# Refining a Minibinder Against RimM, One Variant at a Time

The target is the ribosome maturation factor RimM from Pseudomonadota, a protein that helps assemble the small ribosomal subunit. Nothing here was measured at the bench: the structures and the effects on binding are all computed predictions.

Target sequence: MIVLGRIVAPFGVQGWVKIHPFGDDPAEWRHMPQWWLSTDDKAPPEQWVAYTLKACRVHGKSLVAALGEVPDRNAAEAVDGYFIGAPREALPQPATDEYYWGDLVGLEVINEADNSLGMVQGLLSTGAHDVLQVKDDKVERLIPFVAAYVLDVDLGARRIRVAWGEDW

Starting binder sequence: YDYDDDDFDFADLIAFLRAYLEYYRNGGYPPRPPYRVRISDLPERRLRRLLRVIRRIQRLIRRLRA

In silico complex, binder last:
């Protein structure tokens, strides 16, 4: 399940909700016919409940949306704080150099010498660049998510190959 | 004085430190990343600046954990 954002407040009295999107471009998912909601962003897919997306609009840095199963403010208050997600299959295929973050978490990172540098644990964003946090049992490595260092992302094999030294 | 990459590195350094402090505030869990990420294609000069910032951050992290 790819986590897309979070409901942060009811919006108005007709059941609209205000949403904090995770990321800078919600355009792909604001037009979906449905979203999936859960109180736990780490819940297995079967615990996510589908809601019908009736309308969604940009509202400042947030989104506001009307969900078919949320007809009034009392229902909107009941889903306040829920996460919004989608199964990987419901999302558009990303561009060649683009990835869903949920697909990168937990991938093994190996270098050109076939040394394991650890697993992808997190992402640090500098506004201009993204940097992978790659961790094994004892070492945390910060590897720029750039073409010079990221040689291959293989989601099927669950590996990322990087041009990065073990002692860097 | 060389007024080149070091002057431009400070903004990137501050942005990195802010992101990493958020990581520690969350009990060692990463901050909430964007749901999509893209591999950047940087010119060599920009890449050298980014690497300098990363190395400064890594040195700081090692001191905090020593």
């Amino acid at each position: 399940m790819i986590v897309l954002g979070r409901i942060v407040a009811p919006f108005g009295v007709q059941g609209w909700v205000k949403i904090h999107p995770f990321g800078d471009d919600p355009a792909e998912w604001r037009h979906m016919p449905q979203w999936w909601l859960s109180t736990d962003d780490k819940a297995p897919p079967e615990q996510w409940v589908a809601y019908t997306l009736k309308a969604c609009r940009v509202h400042g840095k947030s989104l506001v949306a009307a969900l078919g199963e949320v007809p009034d403010r009392n229902a909107a208050e009941a889903v306040d704080g829920y996460f919004i997600g989608a199964p990987r299959e419901a999302l558009p295929q990303p561009a060649t150099d683009e990835y869903y973050w949920g697909d990168l978490v937990g991938l093994e990172v190996i270098n050109e010498a076939d040394n394991s540098l650890g697993m992808v644990q997190g992402l640090l964003s500098t506004g201009a660049h993204d940097v992978l946090q790659v961790k094994d049992d004892k070492v945390e490595r910060l590897i720029p998510f750039v073409a010079a260092y990221v040689l291959d992302v293989d989601l099927g094999a669950r590996r990322i190959r990087v041009a990065w030294g073990e002692d860097w | 004085y060389d007024y080149d990459d070091d002057d431009f590195d400070f903004a990137d350094l501050i942005a990195f430190l802010r992101a990493y402090l958020e990581y520690y505030r969350n009990g060692g869990y990463p901050p909430r990343p964007p749901y999509r990420v893209r591999i950047s294609d940087l010119p060599e000069r920009r890449l050298r600046r980014l690497l300098r910032v990363i190395r400064r951050i890594q040195r700081l992290i090692r001191r905090l954990r020593a």

The starting design was a small protein with two helices joined by a loop and a short strand. In the model, the strand ran alongside the target's own strand: the binder's Y35, V37 and I39 shared backbone hydrogen bonds with the target's W101, Y99 and D97. Helix 1 placed F16 against the target's L124, T126 and V131. Helix 2 laid L50, L51, I54 and I57 over a greasy surface that included the target's L142, P144, Y149 and W164. Binder arginines R36, R38 and R65 paired with acidic target residues. Each variant below was built on the current lead, which was replaced only when a variant was predicted to bind better.

## 1. Mutations at F16, R36 and I39

Computed F16->L/R36->Y/I39->Y vs. the current lead; the predicted outcome was negative for binding. In the lead, F16 packed on the target's L124, T126 and V131, R36 formed salt bridges with its E28 and E98, and I39 sat among its Y99, F145, V146, A147 and V150. The variant's model never settled on a trustworthy arrangement, so the new contacts can't be read. R36->Y did remove a positive charge facing two acids, which may have contributed. The starting design remained the lead.

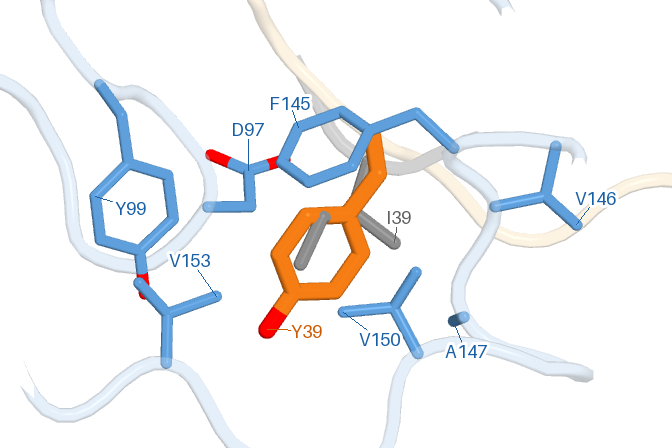
I39->Y in the binder, with the target's D97, Y99, F145, V146, A147, V150 and V153; the old side chain is gray, the new one orange and the target's residues blue. These views use one predicted model apiece and draw its polar contacts as dashes; some don't hold up in repeat predictions, and the text doesn't count them.

## 2. Mutations at P33, L42 and L47

As for P33->R/L42->Q/L47->F, the binder was predicted to end up binding worse. L42 had packed on the target's V146; Q42 made only a faint contact with A148. F47 left the target's Y149 for H129, P144 and V146, while R33 exchanged W101 for F22. The whole pose shifted, and the neighboring L50 lost H129 and P144. A likely reason is that polar Q42 suits a greasy patch poorly, though the three mutations weren't separated. The lead was unchanged.

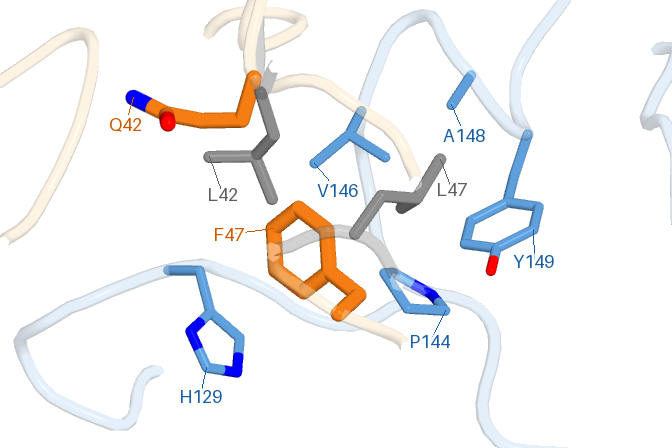
L47->F and L42->Q in the binder, with the target's H129, P144, V146, A148 and Y149.

## 3. Mutations at P34 and S40

The P34->G/S40->T variant's predicted binding to the target paralleled the current lead's. P34 had only grazed the target's G23 and W101, and G34 only grazed I2, V3 and Y100. T40 kept the backbone hydrogen bonds that S40 had made with the target's F145 and A147. Nearby, Y35 gave up L4, W29 and Y100 and moved onto D24 and W101. Since serine and threonine are both small and polar, an even trade at position 40 is plausible. Neither mutation was carried forward.

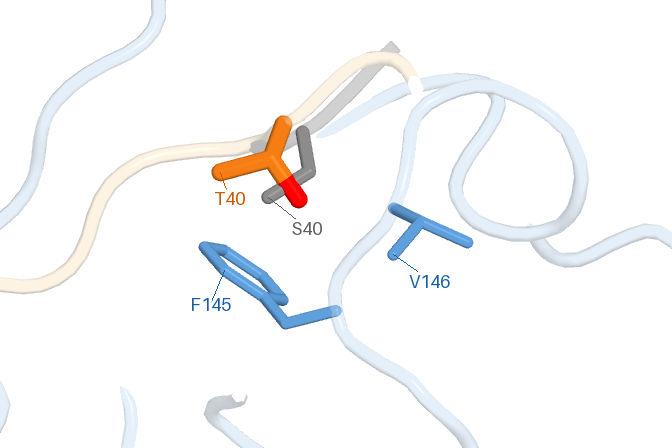
S40->T in the binder, beside the target's F145 and V146.

## 4. Mutations at P33, Y35 and S40

It is P33->Y/Y35->S/S40->P whose computed consequences for binding are reported here: binding held. Y33 packed on the target's I2, R88 and G102 and hydrogen-bonded to R88 and D103, where P33 had touched only W101. S35 lost the tyrosine's packing on L4, W29 and Y100 but kept the backbone hydrogen bond with W101. P40 kept the one with A147, lost the one with F145 and packed on V146. The new contacts of Y33 may have offset the smaller side chain at 35. The lead stayed as it was.

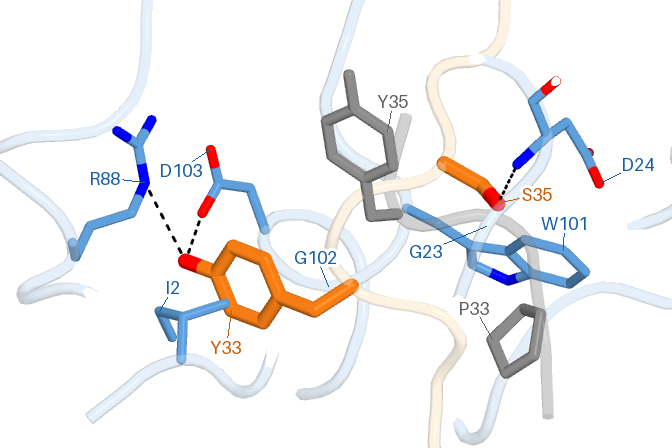
Y35->S and P33->Y in the binder, with the target's I2, G23, D24, R88, W101, G102 and D103.

## 5. Mutations at A19, Y35 and I39

Helix, loop and strand-edge mutations A19->S/Y35->W/I39->M in the binder — predicted to weaken binding to the target. S19 gained a hydrogen bond to the backbone of the target's S125. W35 still packed on L4 and W29, but lost Y100 and the side-chain hydrogen bond to the backbone of D25. M39 kept its backbone hydrogen bond with D97 and most of its packing, but not Y99. One plausible cost is the lost polar contact at 35, since tryptophan has no hydroxyl. The lead did not change.

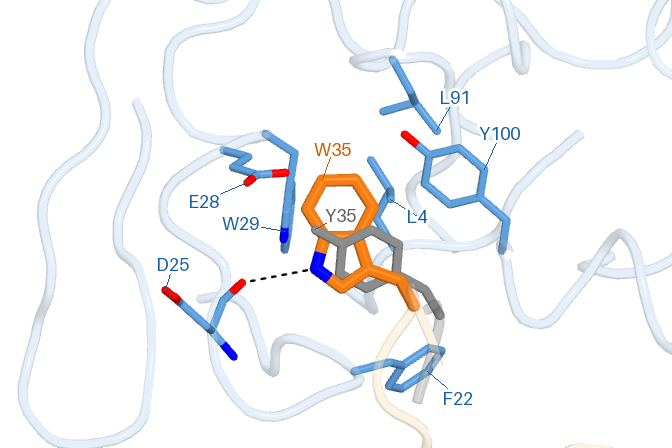
Y35->W in the binder, with the target's L4, F22, D25, E28, W29, L91 and Y100.

## 6. Mutations at Y35 and L42

Computed Y35->S/L42->P vs. the current lead; the predicted outcome was flat for binding. S35 kept only the backbone hydrogen bond with the target's W101, giving up the packing on L4, W29 and Y100 and the hydrogen bond to D25. P42 still packed on V146, as L42 had, and the binder's D41 picked up A147. Both leucine and proline are nonpolar, which may be why V146 accepted either. The contacts alone don't show why losing so much at 35 cost so little. The lead was kept.

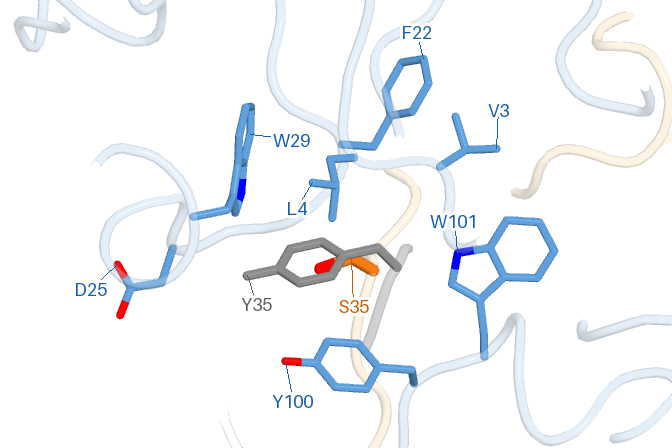
Y35->S in the binder, with the target's V3, L4, F22, D25, W29, Y100 and W101.

## 7. Mutations at Y23, P33 and R55

As for Y23->W/P33->Y/R55->F, the binder was predicted to end up binding better. W23 packed on the target's Q121, L124 and Q133 and hydrogen-bonded to Q133, where Y23 had packed on Q133 alone. Y33 moved from W101 to V3 and F22. R55 had held no steady contact; F55 packed on W164 and W168. R32 also gained a backbone hydrogen bond with V3, although Y35 lost L4, W29 and Y100. Added aromatic surface against greasy target residues is a reasonable explanation, with the credit shared. All three mutations entered the new lead.

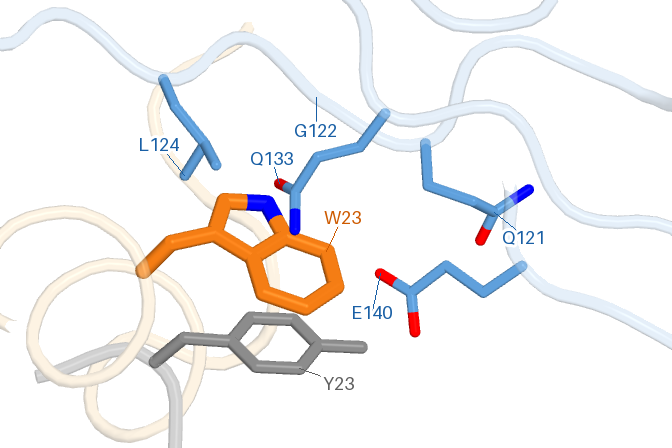
Y23->W in the binder, with the target's Q121, G122, L124, Q133 and E140.

## 8. Mutations at R32, V37 and L51

The R32->Q/V37->I/L51->F variant's predicted binding to the target underperformed the current lead's. R32 had formed a salt bridge with the target's D41; Q32 kept only the backbone hydrogen bond with V3. I37 lost Y99 and W101 from its packing and gained L104. F51 no longer packed on Y149 and merely brushed W164. Losing a charge opposite D41 probably didn't help, but the bulkier residues at 37 and 51 changed at the same time. The lead from variant 7 stood.

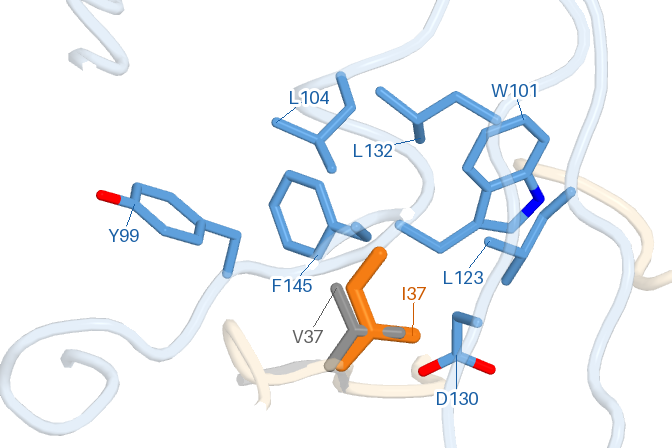
V37->I in the binder, with the target's Y99, W101, L104, L123, D130, L132 and F145.

## 9. Mutations at P34 and V37

It is P34->G/V37->A whose computed consequences for binding are reported here: binding held. P34 had packed on the target's I2, L4, G23, W29 and Y100; G34 instead made backbone hydrogen bonds with V3 and F22. A37 kept the backbone hydrogen bond with Y99 and still packed on D130 and F145, but lost Y99, W101 and L123 as packing partners. The new backbone bonds may have balanced the lost packing. The lead was unchanged.

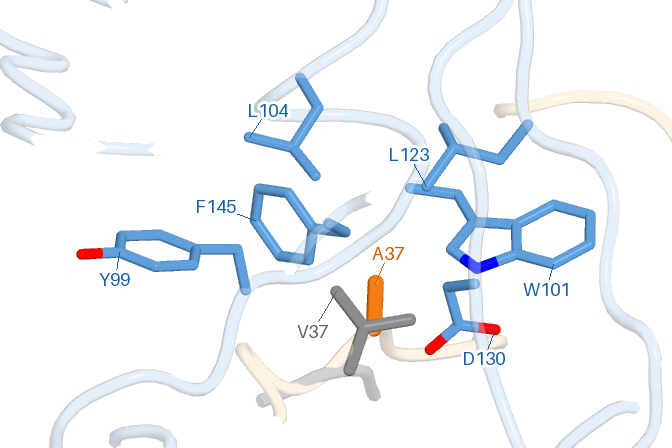
V37->A in the binder, with the target's Y99, W101, L104, L123, D130 and F145.

## 10. Mutations at A19 and P31

Helix and loop mutations A19->D/P31->L in the binder — predicted to weaken binding to the target. A19 had packed on the target's L124; D19 only skimmed L124, S125 and T126. L31 packed on V3 and F22, where P31 had just grazed W101. Meanwhile Y33 lost V3, and R32 lost its hydrogen bonds with V3 and the backbone of D41. A charged aspartate beside greasy L124 is a plausible weak point, but the pair wasn't split. Neither mutation was kept.

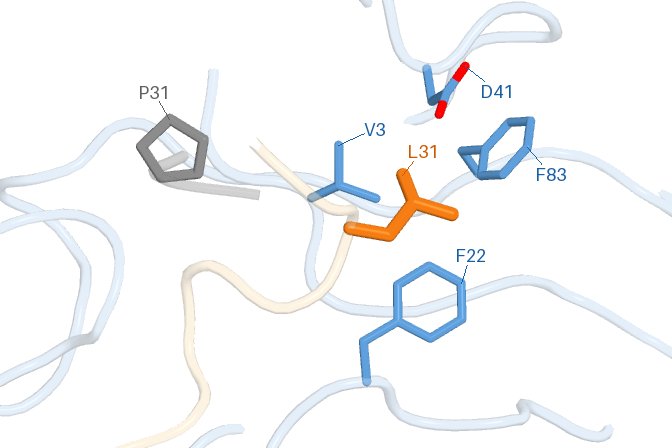
P31->L in the binder, with the old binder laid onto the new pose and the target's V3, F22, D41 and F83.

## 11. Mutations at P31, V37 and S40

Computed P31->L/V37->A/S40->T vs. the current lead; the predicted outcome was positive for binding. L31 now packed on the target's V105. A37 kept its backbone hydrogen bond with Y99 and its packing on D130 and F145, and T40 kept the backbone hydrogen bonds with F145 and A147. Elsewhere, Q58 hydrogen-bonded to the backbone of W168 but stopped packing on L142. Greasy L31 against V105 may have helped, though no single mutation can be credited. All three joined the new lead.

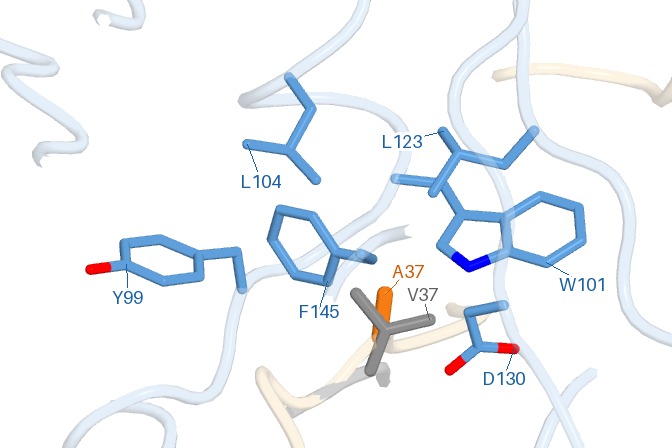
V37->A in the binder, with the target's Y99, W101, L104, L123, D130 and F145.

## 12. Mutations at L31, R32 and L51

As for L31->N/R32->L/L51->V, the binder was predicted to end up binding about as well as before. N31 traded packing on the target's V105 for a glancing touch on W101. L32 lost the salt bridge with D41 and the backbone hydrogen bond with V3. V51 kept Y149 but dropped W164. Small gains appeared nearby: P34 reached Y100, L47 reached A148 and Q58 returned to L142. These contacts don't fully explain why binding held. The lead stayed put.

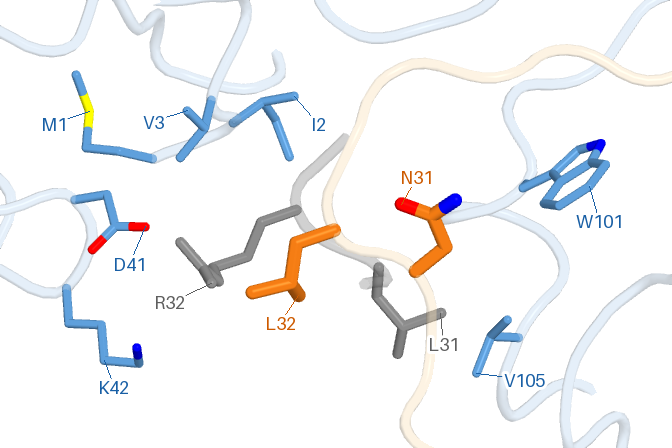
R32->L and L31->N in the binder, with the target's M1, I2, V3, D41, K42, W101 and V105.

## 13. Mutations at A37 and L42

The A37->G/L42->I variant's predicted binding to the target underperformed the current lead's. G37 kept the backbone hydrogen bond with the target's Y99 but lost the packing on D130 and F145. I42 packed on V146 just as L42 had. Q58 gave up its hydrogen bond to the backbone of W168 and packed on L142. Glycine has no side chain to fill the space, a likely part of the loss. The lead was retained.

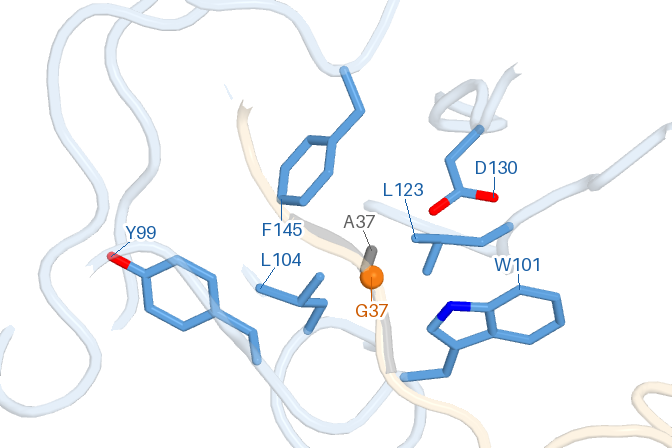
A37->G in the binder, with the target's Y99, W101, L104, L123, D130 and F145.

## 14. Mutations at Y33, I39 and R65

It is Y33->F/I39->W/R65->L whose computed consequences for binding are reported here: binding worsened. F33 packed on the target's V3 and F22 exactly as Y33 had. W39 gained a hydrogen bond to the backbone of V150 but lost Y99. L65 gave up the salt bridge with E140, leaving a faint touch. T40 also lost its backbone hydrogen bond with F145. Removing a positive charge opposite E140 probably hurt, though W39 may have as well. The lead did not move.

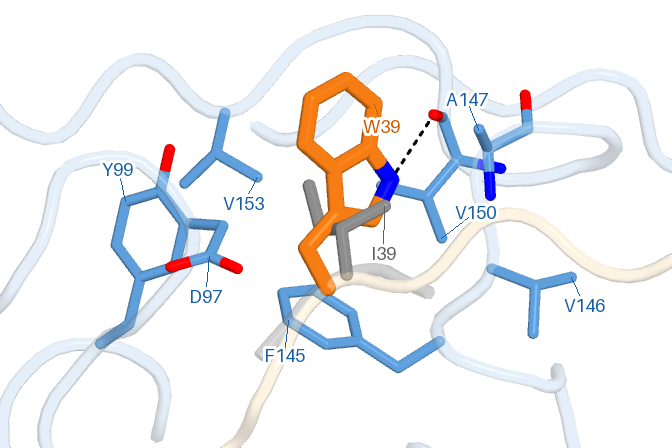
I39->W in the binder, with the target's D97, Y99, F145, V146, A147, V150 and V153.

## 15. Mutations at Y29 and I54

Loop and helix mutations Y29->R/I54->V in the binder — predicted to strengthen binding to the target. Y29 had only brushed the target's W101; R29 packed on it. V54 kept L142, gave up V131 and gained P144. Around them, A19 packed on L124, L31 on W101 and Q58 on L142. Valine is slightly smaller than isoleucine but just as greasy, so it plausibly still suits this patch; which mutation mattered more is unknown. Both were carried into the new lead.

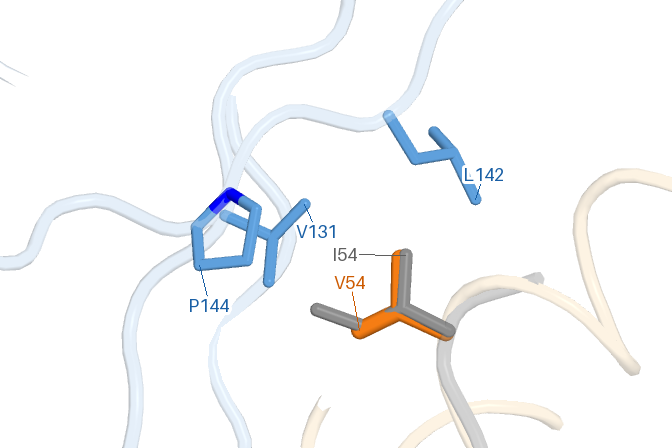
I54->V in the binder, with the target's V131, L142 and P144.

## 16. Mutations at D12, P34 and Y35

Computed D12->M/P34->G/Y35->S vs. the current lead; the predicted outcome was strongly negative for binding. M12 packed on the target's H129, which D12 had only grazed. G34 lost the packing on I2, L4, F22, G23 and W29 and merely touched I2 and Y100. S35 kept W101 but lost G23. R32 gained a salt bridge with D24, while R36 lost its hydrogen bond to the backbone of D25. Shrinking two adjacent side chains together may have emptied this pocket. The lead from variant 15 stood.

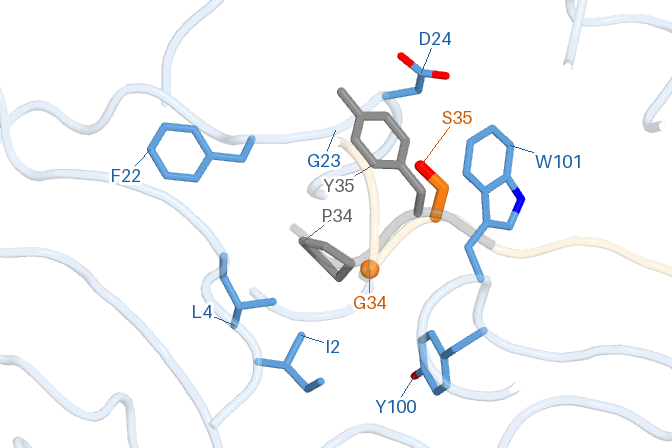
P34->G and Y35->S in the binder, with the target's I2, L4, F22, G23, D24, Y100 and W101.

## The final design

The best design overall was the lead from variant 15, predicted to bind far better than the start. It carries Y23->W, Y29->R, P31->L, P33->Y, V37->A, S40->T, I54->V and R55->F.

Final binder sequence: YDYDDDDFDFADLIAFLRAYLEWYRNGGRPLRYPYRARITDLPERRLRRLLRVVFRIQRLIRRLRA

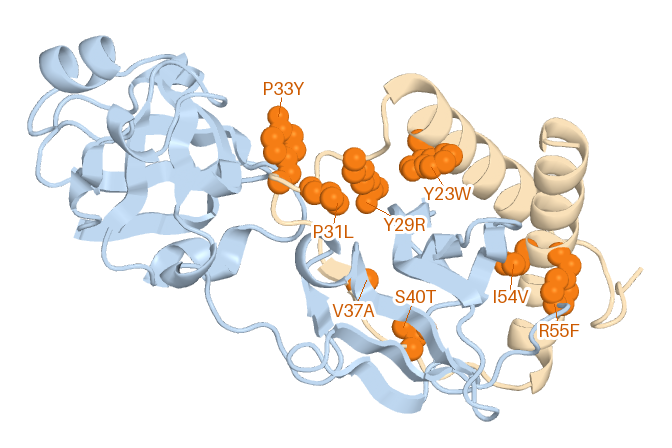
The whole final complex, with the target in pale blue, the binder in pale orange and the side chains that differ from the start as orange spheres.

## What this target wants from a binder

The predictions favor a binder strand that pairs with the target's D97 to W101 stretch. At 37 they favor a small side chain: alanine was tolerated or sat in an improved variant, while isoleucine and glycine appeared in weaker ones. At 39, keep isoleucine: tyrosine, methionine and tryptophan each came with a loss, always alongside other mutations. Serine and threonine both suited 40.

In the loop, aromatic Y33 and greasy L31 fit the surface around V3, F22, W101 and V105, though L31 also appeared in a weaker variant and N31 was tolerated. P34 and Y35 each tolerated shrinking in some variants, but shrinking both, together with D12->M, coincided with the largest loss.

On the helices, the predictions favor W23 near Q133, F55 against W164 and W168, and nonpolar residues at 50, 51, 54 and 57 facing the L142, P144 and Y149 surface. Keep 19 small and nonpolar, since serine and aspartate both came with losses, and keep 42 greasy.

Arginines at 36 and 65 suit the acidic E28, E98 and E140; replacing either came with weaker predicted binding. R32 faces D41, but its value is less certain, because leucine there was tolerated. Above all, avoid polar or charged residues on greasy patches and lost positive charge opposite acids, and treat lessons drawn from combined mutations as provisional.